# Mutating a helical minibinder against UreE

The target is bacterial UreE, an accessory protein that helps deliver nickel to urease.

Target sequence: MIELTKKITDTVALEKIDPARLKTLSLPLDARIKSRQKVQLTSGEGVGLFLERGTLLRGGDVLTNADGVLVKVLAANETVSTIVCSDALMLTKVAYHLGNRHVPLQIETGFVRYQHDHVLDDMVRQLPGADTCVDVQVEQAPFEPEAGAYQQGGGHSHGHAHSHSHEKPHSHTHNH

Starting binder, 66 residues: HETIEERFEKQYERLQEIIEEFEELLEELEEDGGEDEDYYIYKLQRIMYKLMDLIKMVIAIIREAQ

Backbone model:
């Protein structure tokens, strides 16, 4: 079984990749957080992930191994709640209330999105003004929440305001 | 428009869903030995936040019943 051992982070190396060499791996968010697992490529081929602990995968990331296998990560469709509203102030209020409940959110122009939860859907529908503006859609779609909503481990928060922790890797990514 | 009883029942159903999520996470942990610590910390934090929200909602229901 092929094992994928690292994420390519060098943008020059990424630009040189022949797209015809890329295999694809489609995973929902919870699987993209899991750095050690057995998964299937979109071809059906079984592969192992054996990445550095704390590696977070996003759509567009490219994984490789010592044999030079190249696999592009896609954010798979998963069951999400998409909150559609053209009123930016109302959508900001929706995002505020969901964030106050520590909900990992994808935030875009015209909508916010979270992993489907019928209790949160009902809360959003009950917000003042939601009945005239907000459309709650349960659908299959990719989910990529805001950075920091789910990031754990050694790749976060190494700014100078947080003292002298420069002895740890700074880039918040794992090397090849 | 929801009755107090309907609001309690919703929170009870949400509690059952949270318990199921935790049990599934424990089964995962037993199968793979917890090798990916960051994944389990993330999942546990999600469960914790859902429980905190459930507690806040139950407190709100109790306050409105007075």
């Amino acid at each position: 079984m092929i094992e994928l051992t690292k994420k390519i982070t060098d943008t020059v190396a990424l630009e040189k990749i022949d797209p015809a060499r890329l295999k694809t791996l489609s995973l929902p968010l919870d699987a993209r957080i899991k750095s050690r697992q057995k998964v299937q490529l979109t071809s059906g081929e079984g592969v192992g992930l054996f990445l550095e602990r704390g590696t977070l995968l996003r759509g567009g990331d490219v994984l490789t191994n010592a044999d030079g296998v190249l696999v592009k990560v896609l954010a798979a469709n998963e069951t999400v709640s998409t909150i559609v509203c053209s009123d930016a102030l109302m959508l900001t209020k929706v995002a505020y209330h969901l964030g106050n409940r520590h909900v990992p959110l994808q935030i875009e122009t015209g909508f916010v999105r979270y992993q489907h939860d019928h209790v949160l859907d009902d809360m959003v529908r009950q917000l003042p003004g939601a009945d005239t503006c907000v459309d709650v859609q349960v659908e299959q779609a990719p989910f990529e929440p805001e950075a920091g909503a789910y990031q754990q481990g050694g790749g976060h928060s190494h700014g100078h305001a947080h003292s002298h922790s420069h002895e740890k890797p700074h880039s918040h990514t794992h090397n090849h | 428009h929801e009755t107090i009883e309907e609001r309690f029942e919703k929170q009870y159903e949400r509690l059952q869903e949270i318990i199921e999520e935790f049990e599934e996470l424990l089964e995962e942990l037993e199968e793979d030995g917890g090798e990916d610590e960051d994944y389990y910390i993330y999942k546990l934090q999600r469960i914790m936040y859902k429980l905190m929200d459930l507690i806040k909602m139950v407190i709100a229901i109790i306050r409105e019943a007075q």

The site on UreE has two parts. One surrounds I33 with charged residues: D30, K34, R36 and R53. The other includes R101, H102, P104 and the stretch from D117 to D122. The binder presents two helices and their connecting loop to this surface.

None of these binders has been made or tested; all structures and binding effects are predictions. Each variant is built on the current lead, the best design so far, and compared with it.

## 1. E28→K + Y49→F

Predicted binding for E28→K + Y49→F is on a par with the starting design. Reversing the charge at position 28, in the first helix, removes a salt bridge to target K34, while F49 in the second helix rests against target H102 as the tyrosine did. The binder shifts, losing links to target D122 and S35 and its other bridge to K34, but its E17 gains a hydrogen bond to target H118. The starting design remains the lead.

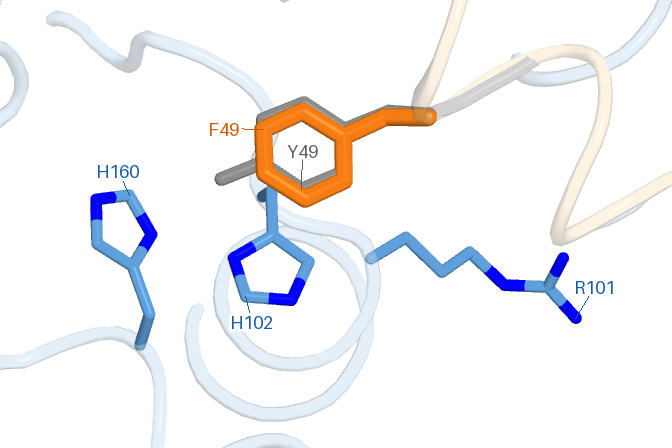
Y49→F near target R101 and H102, with the old binder superposed on the new pose, the old side chain gray, the new one orange and target residues blue. Throughout, dashed lines are the polar contacts of just the one model drawn; the text counts only contacts that most of the models share.

## 2. D38→W

For D38→W, the prediction is essentially unchanged affinity. Early in the second helix, the aspartate only grazes target R53, G54, Q152 and G153. Tryptophan lies against Q152, and binder E37 picks up a salt bridge to target R53. These additions bring no evident benefit, and the mutation is not kept.

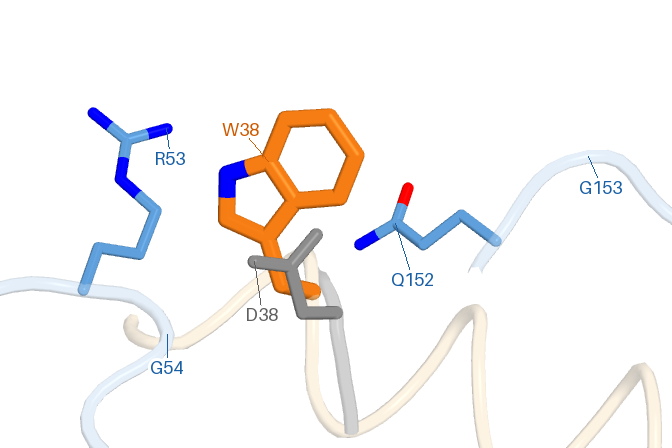
D38→W with target R53, G54, Q152 and G153.

## 3. E35→D + R46→Q

After E35→D + R46→Q, the binder is predicted to bind tighter. The shorter acid in the loop keeps both the salt bridge to target R36 and the backbone hydrogen bond to R53. In the second helix, Q46 still touches target P104 but lacks the arginine's hydrogen bond to the H102 backbone. Binder E17 gains a hydrogen bond to target H118, while binder K10 loses its bridge to target D122. Neither mutation can be credited alone, and both enter the current lead.

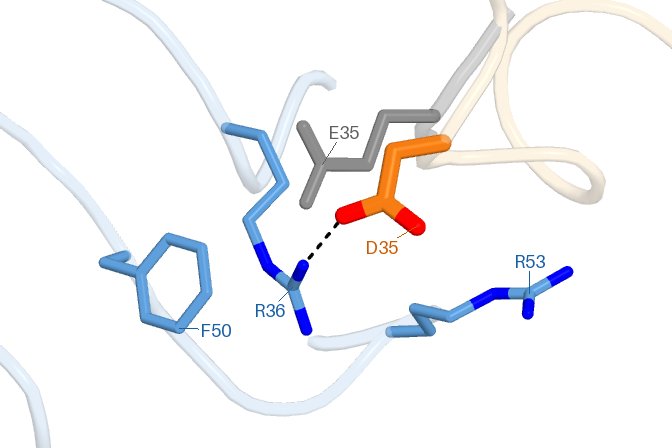
E35→D with target R36, F50 and R53.

## 4. Q11→A

With Q11→A in place, the binder is expected to bind far better. Neither side chain makes a lasting contact with UreE from this first-helix position, so the contacts do not explain the gain. Alanine favors helices and might steady the fold, but that is conjecture. A11 is carried forward.

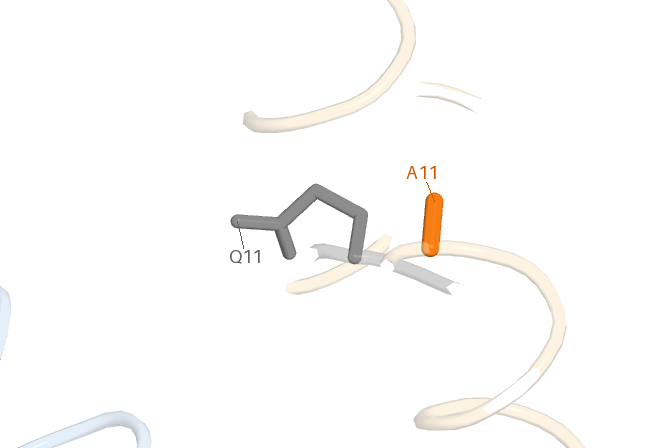
Q11→A, with no target residue near enough to draw.

## 5. E17→L + Y39→Q + D53→Y

In the model, E17→L + Y39→Q + D53→Y leaves the binder holding UreE much less tightly. In the current lead, E17 hydrogen-bonds to target H118, Y39 covers target I33 and K34, and D53 pairs with target R101. The variant cannot be placed reliably, so its contacts are unknown. Disturbing three separate attachments at once may be too much, and the mutations are dropped.

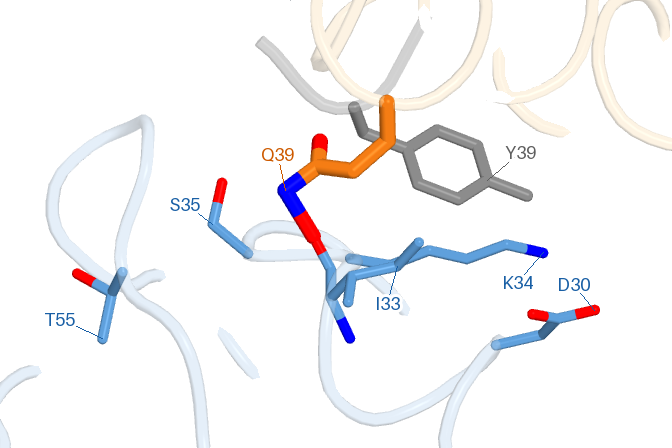
Y39→Q with target D30, I33, K34 and S35.

## 6. E37→P + K43→R

E37→P + K43→R appears detrimental to predicted binding. Position 37, at the start of the second helix, only brushes target R53 before and after. Binder K43 forms a salt bridge with target D30, which R43 here scarcely contacts, and binder D38 comes away from target G54. The lost bridge may matter, as may proline's constraint on the backbone. The current lead stands.

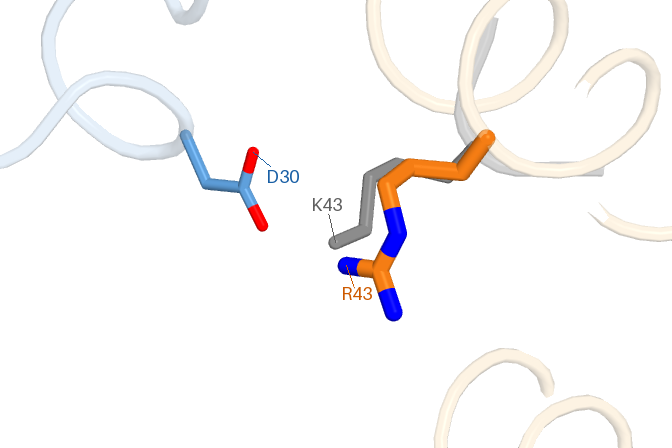
K43→R beside target D30.

## 7. H1→G + D53→L

Computed binding for H1→G + D53→L shows a large loss against the current lead. The terminal residue has no stable target contact in either form. L53, in the second helix, touches target R101 and L120 but cannot replace the aspartate's salt bridge to R101. Binder Y42 and Q46 gain hydrogen bonds to target Q115, and Y42 another to target D30, while binder E17 leaves target H118 and Q46 leaves target P104. Neither mutation is kept.

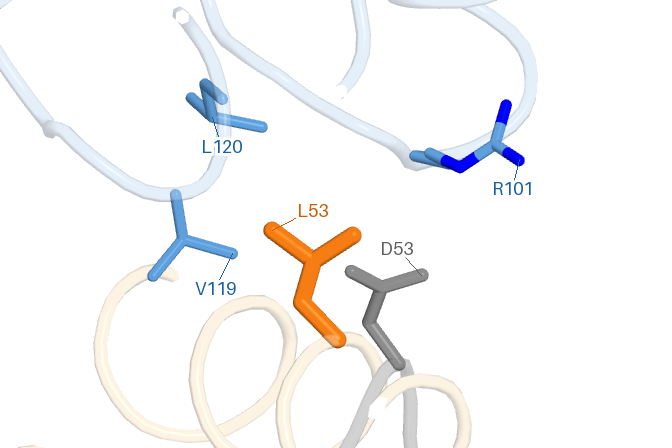
D53→L with target R101, V119 and L120.

## 8. D53→L

For D53→L alone, the prediction is a large loss of affinity. The binder shifts and the leucine settles against target V119 and L120, giving up the bridge to R101. Binder Y49 gains contact with target V103, while E17 no longer rests against target H118. This mutation could account for the previous loss by itself, and it suggests that hydrophobic contact does not make up for leaving R101 unpaired. The current lead keeps D53.

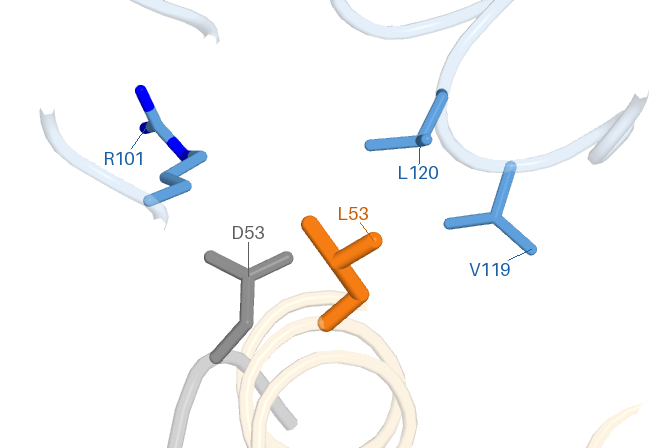
The single mutation D53→L among target R101, V119 and L120.

## 9. R14→Y

After R14→Y, the binder is expected to bind about as before. In the first helix, arginine bridges to target D117 and leans on V119. Tyrosine lies against both and hydrogen-bonds to D117, apparently an even exchange. Binder M57 also meets target V119, while binder K56 comes close to the similarly charged target R101. The current lead is unchanged.

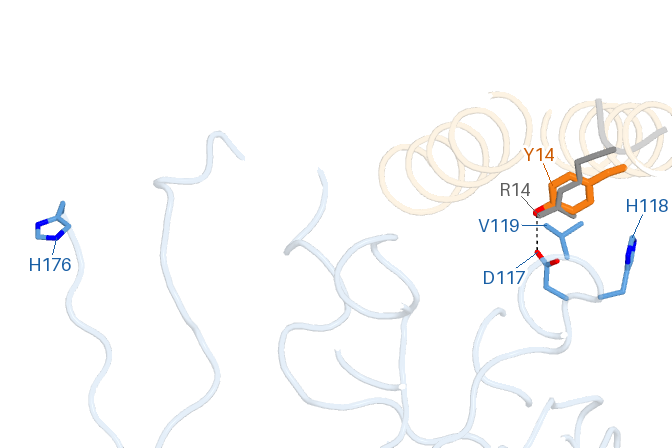
R14→Y with target D117, H118 and V119.

## 10. D32→E + K43→H

With D32→E + K43→H in place, modelled binding is far worse. E32, late in the first helix, keeps the bridge to target K34, but the largely neutral H43 offers target D30 a hydrogen bond in place of a salt bridge. The pose moves: binder D36 gains contacts with target K34 and R36, but D35 loses its bridges to target R36 and R53, and D38 leaves target G54. The lost charge pairs plausibly explain the drop, though neither mutation is isolated. Both are discarded.

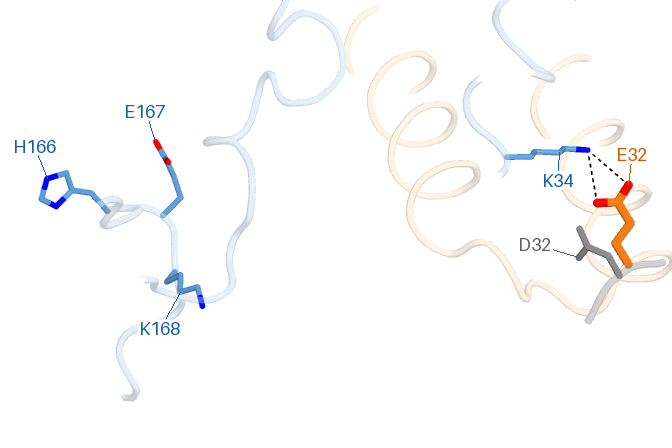
D32→E with target K34, H166, E167 and K168.

## 11. R14→I + E31→D

R14→I + E31→D is predicted to leave the binder less tightly bound. Isoleucine preserves contact with target V119 but has no polar group for D117. Neither acid at binder position 31 engages UreE steadily, so the loss at D117 is the likelier cause, consistent with tyrosine being tolerated. The current lead stays.

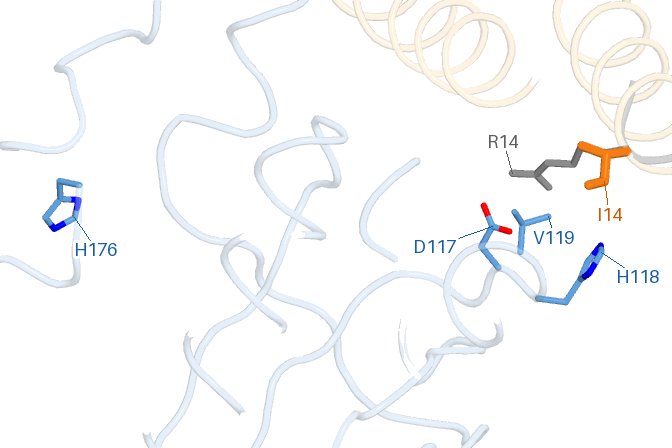
R14→I with target D117, H118 and V119.

## 12. R14→Y + K43→R + M57→L

R14→Y + K43→R + M57→L appears to matter little for computed binding. Y14 hydrogen-bonds to target D117 and spreads over H118 and V119. R43 holds the bridge to target D30 this time, so arginine can serve here. L57 loses the methionine's faint contact with target V119, binder E17 packs less against target H118, and binder K56 again approaches target R101. None of these mutations is adopted.

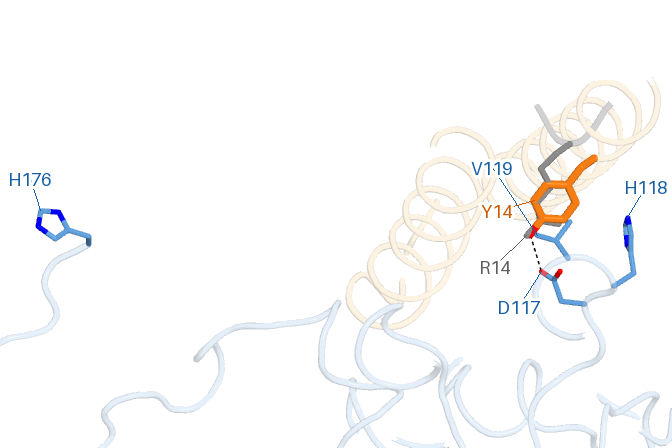
R14→Y in this triple mutant, beside target D117, H118 and V119.

## 13. Y42→A + K43→R

Predicted binding for Y42→A + K43→R falls far below the current lead. From the second helix, Y42 contacts target I33, P104 and Y150, whereas alanine holds none of them. R43 only skims target D30, and the binder shifts. Removing a ring that spans both parts of the site is probably costly, but its effect cannot be separated from the lost bridge. The variant is set aside.

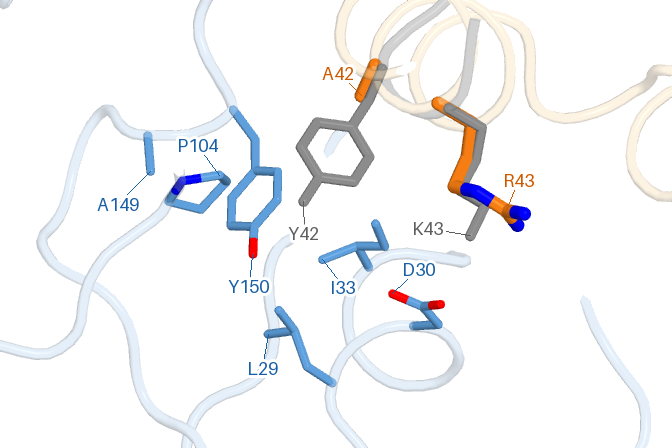
Y42→A + K43→R with target D30, I33, P104 and Y150.

## 14. K56→E

For K56→E, the prediction is no appreciable change in affinity. Neither lysine nor glutamate makes a persistent target contact from this position in the second helix, which fits the neutral result. The current lead keeps K56.

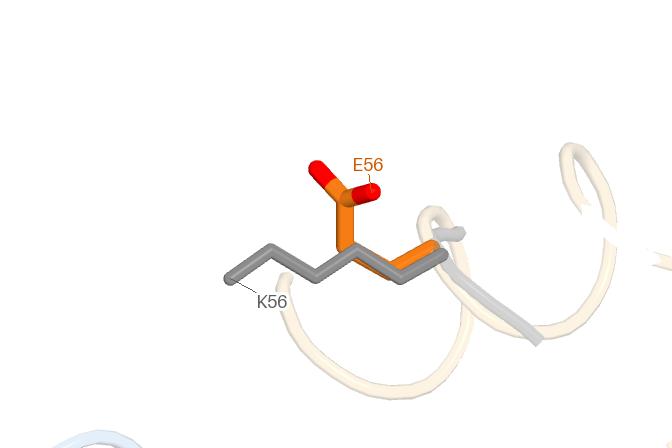
K56→E, with no target residue close enough to show.

## 15. R14→Y + D53→L + K56→E

After R14→Y + D53→L + K56→E, the binder is predicted to bind tighter. L53 gives up the salt bridge to target R101 and nestles against V119 and L120, while E56 now supplies that bridge. Y14 again trades a salt bridge to target D117 for a hydrogen bond and ring contact, and binder M57 meets target V119.

Singly, these mutations are predicted to be neutral or very harmful. A reasonable inference is that E56, about a helical turn from position 53, takes over the charge pairing and frees leucine to use the hydrophobic patch. The share due to Y14 is unresolved. All three are kept.

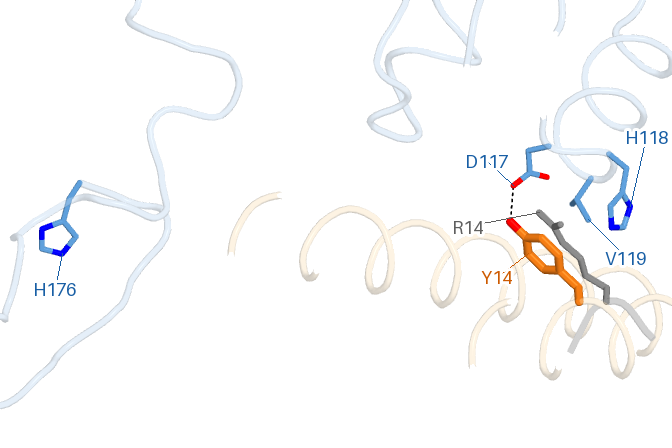
R14→Y in this combination, next to target D117, H118 and V119.

## What UreE wants from a binder

The best design carries Q11→A + R14→Y + E35→D + R46→Q + D53→L + K56→E. Its interface is confidently modelled, and it is predicted to bind far better than the start.

Final sequence: HETIEERFEKAYEYLQEIIEEFEELLEELEEDGGDDEDYYIYKLQQIMYKLMLLIEMVIAIIREAQ

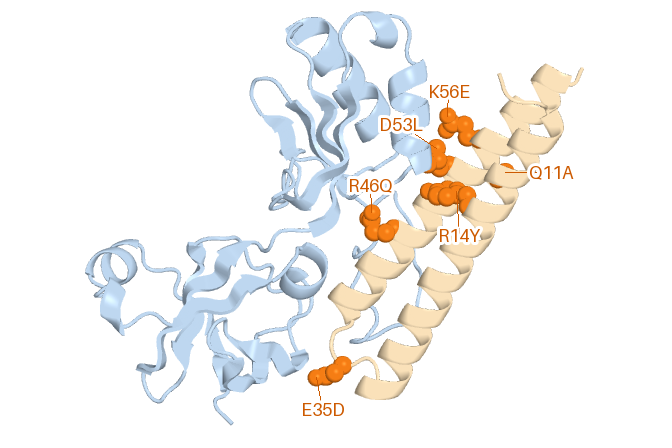
The final complex, with UreE pale blue, the binder pale orange and side chains that differ from the start as orange spheres.

The predictions favor hydrophobic contacts flanked by matched charges. Binder aromatics Y39 and Y42 cover target I33, Y49 meets target H102, and L53 and M57 lie on target V119. Target R101 calls for an acid, at binder position 53 or, when leucine sits there, at 56. Position 43 suits a cation that reaches target D30, with lysine more dependable than arginine. Position 14 suits arginine or tyrosine, which touch target V119 while offering D117 a polar partner.

Binder acids at 28, 32 and 35 face target K34, R36 and R53, although the one at 28 seems dispensable. Alanine is favored at binder position 11 despite making no steady contact. The predictions argue against leaving target R101 or D30 without a salt bridge, and against stripping the aromatic cover from I33.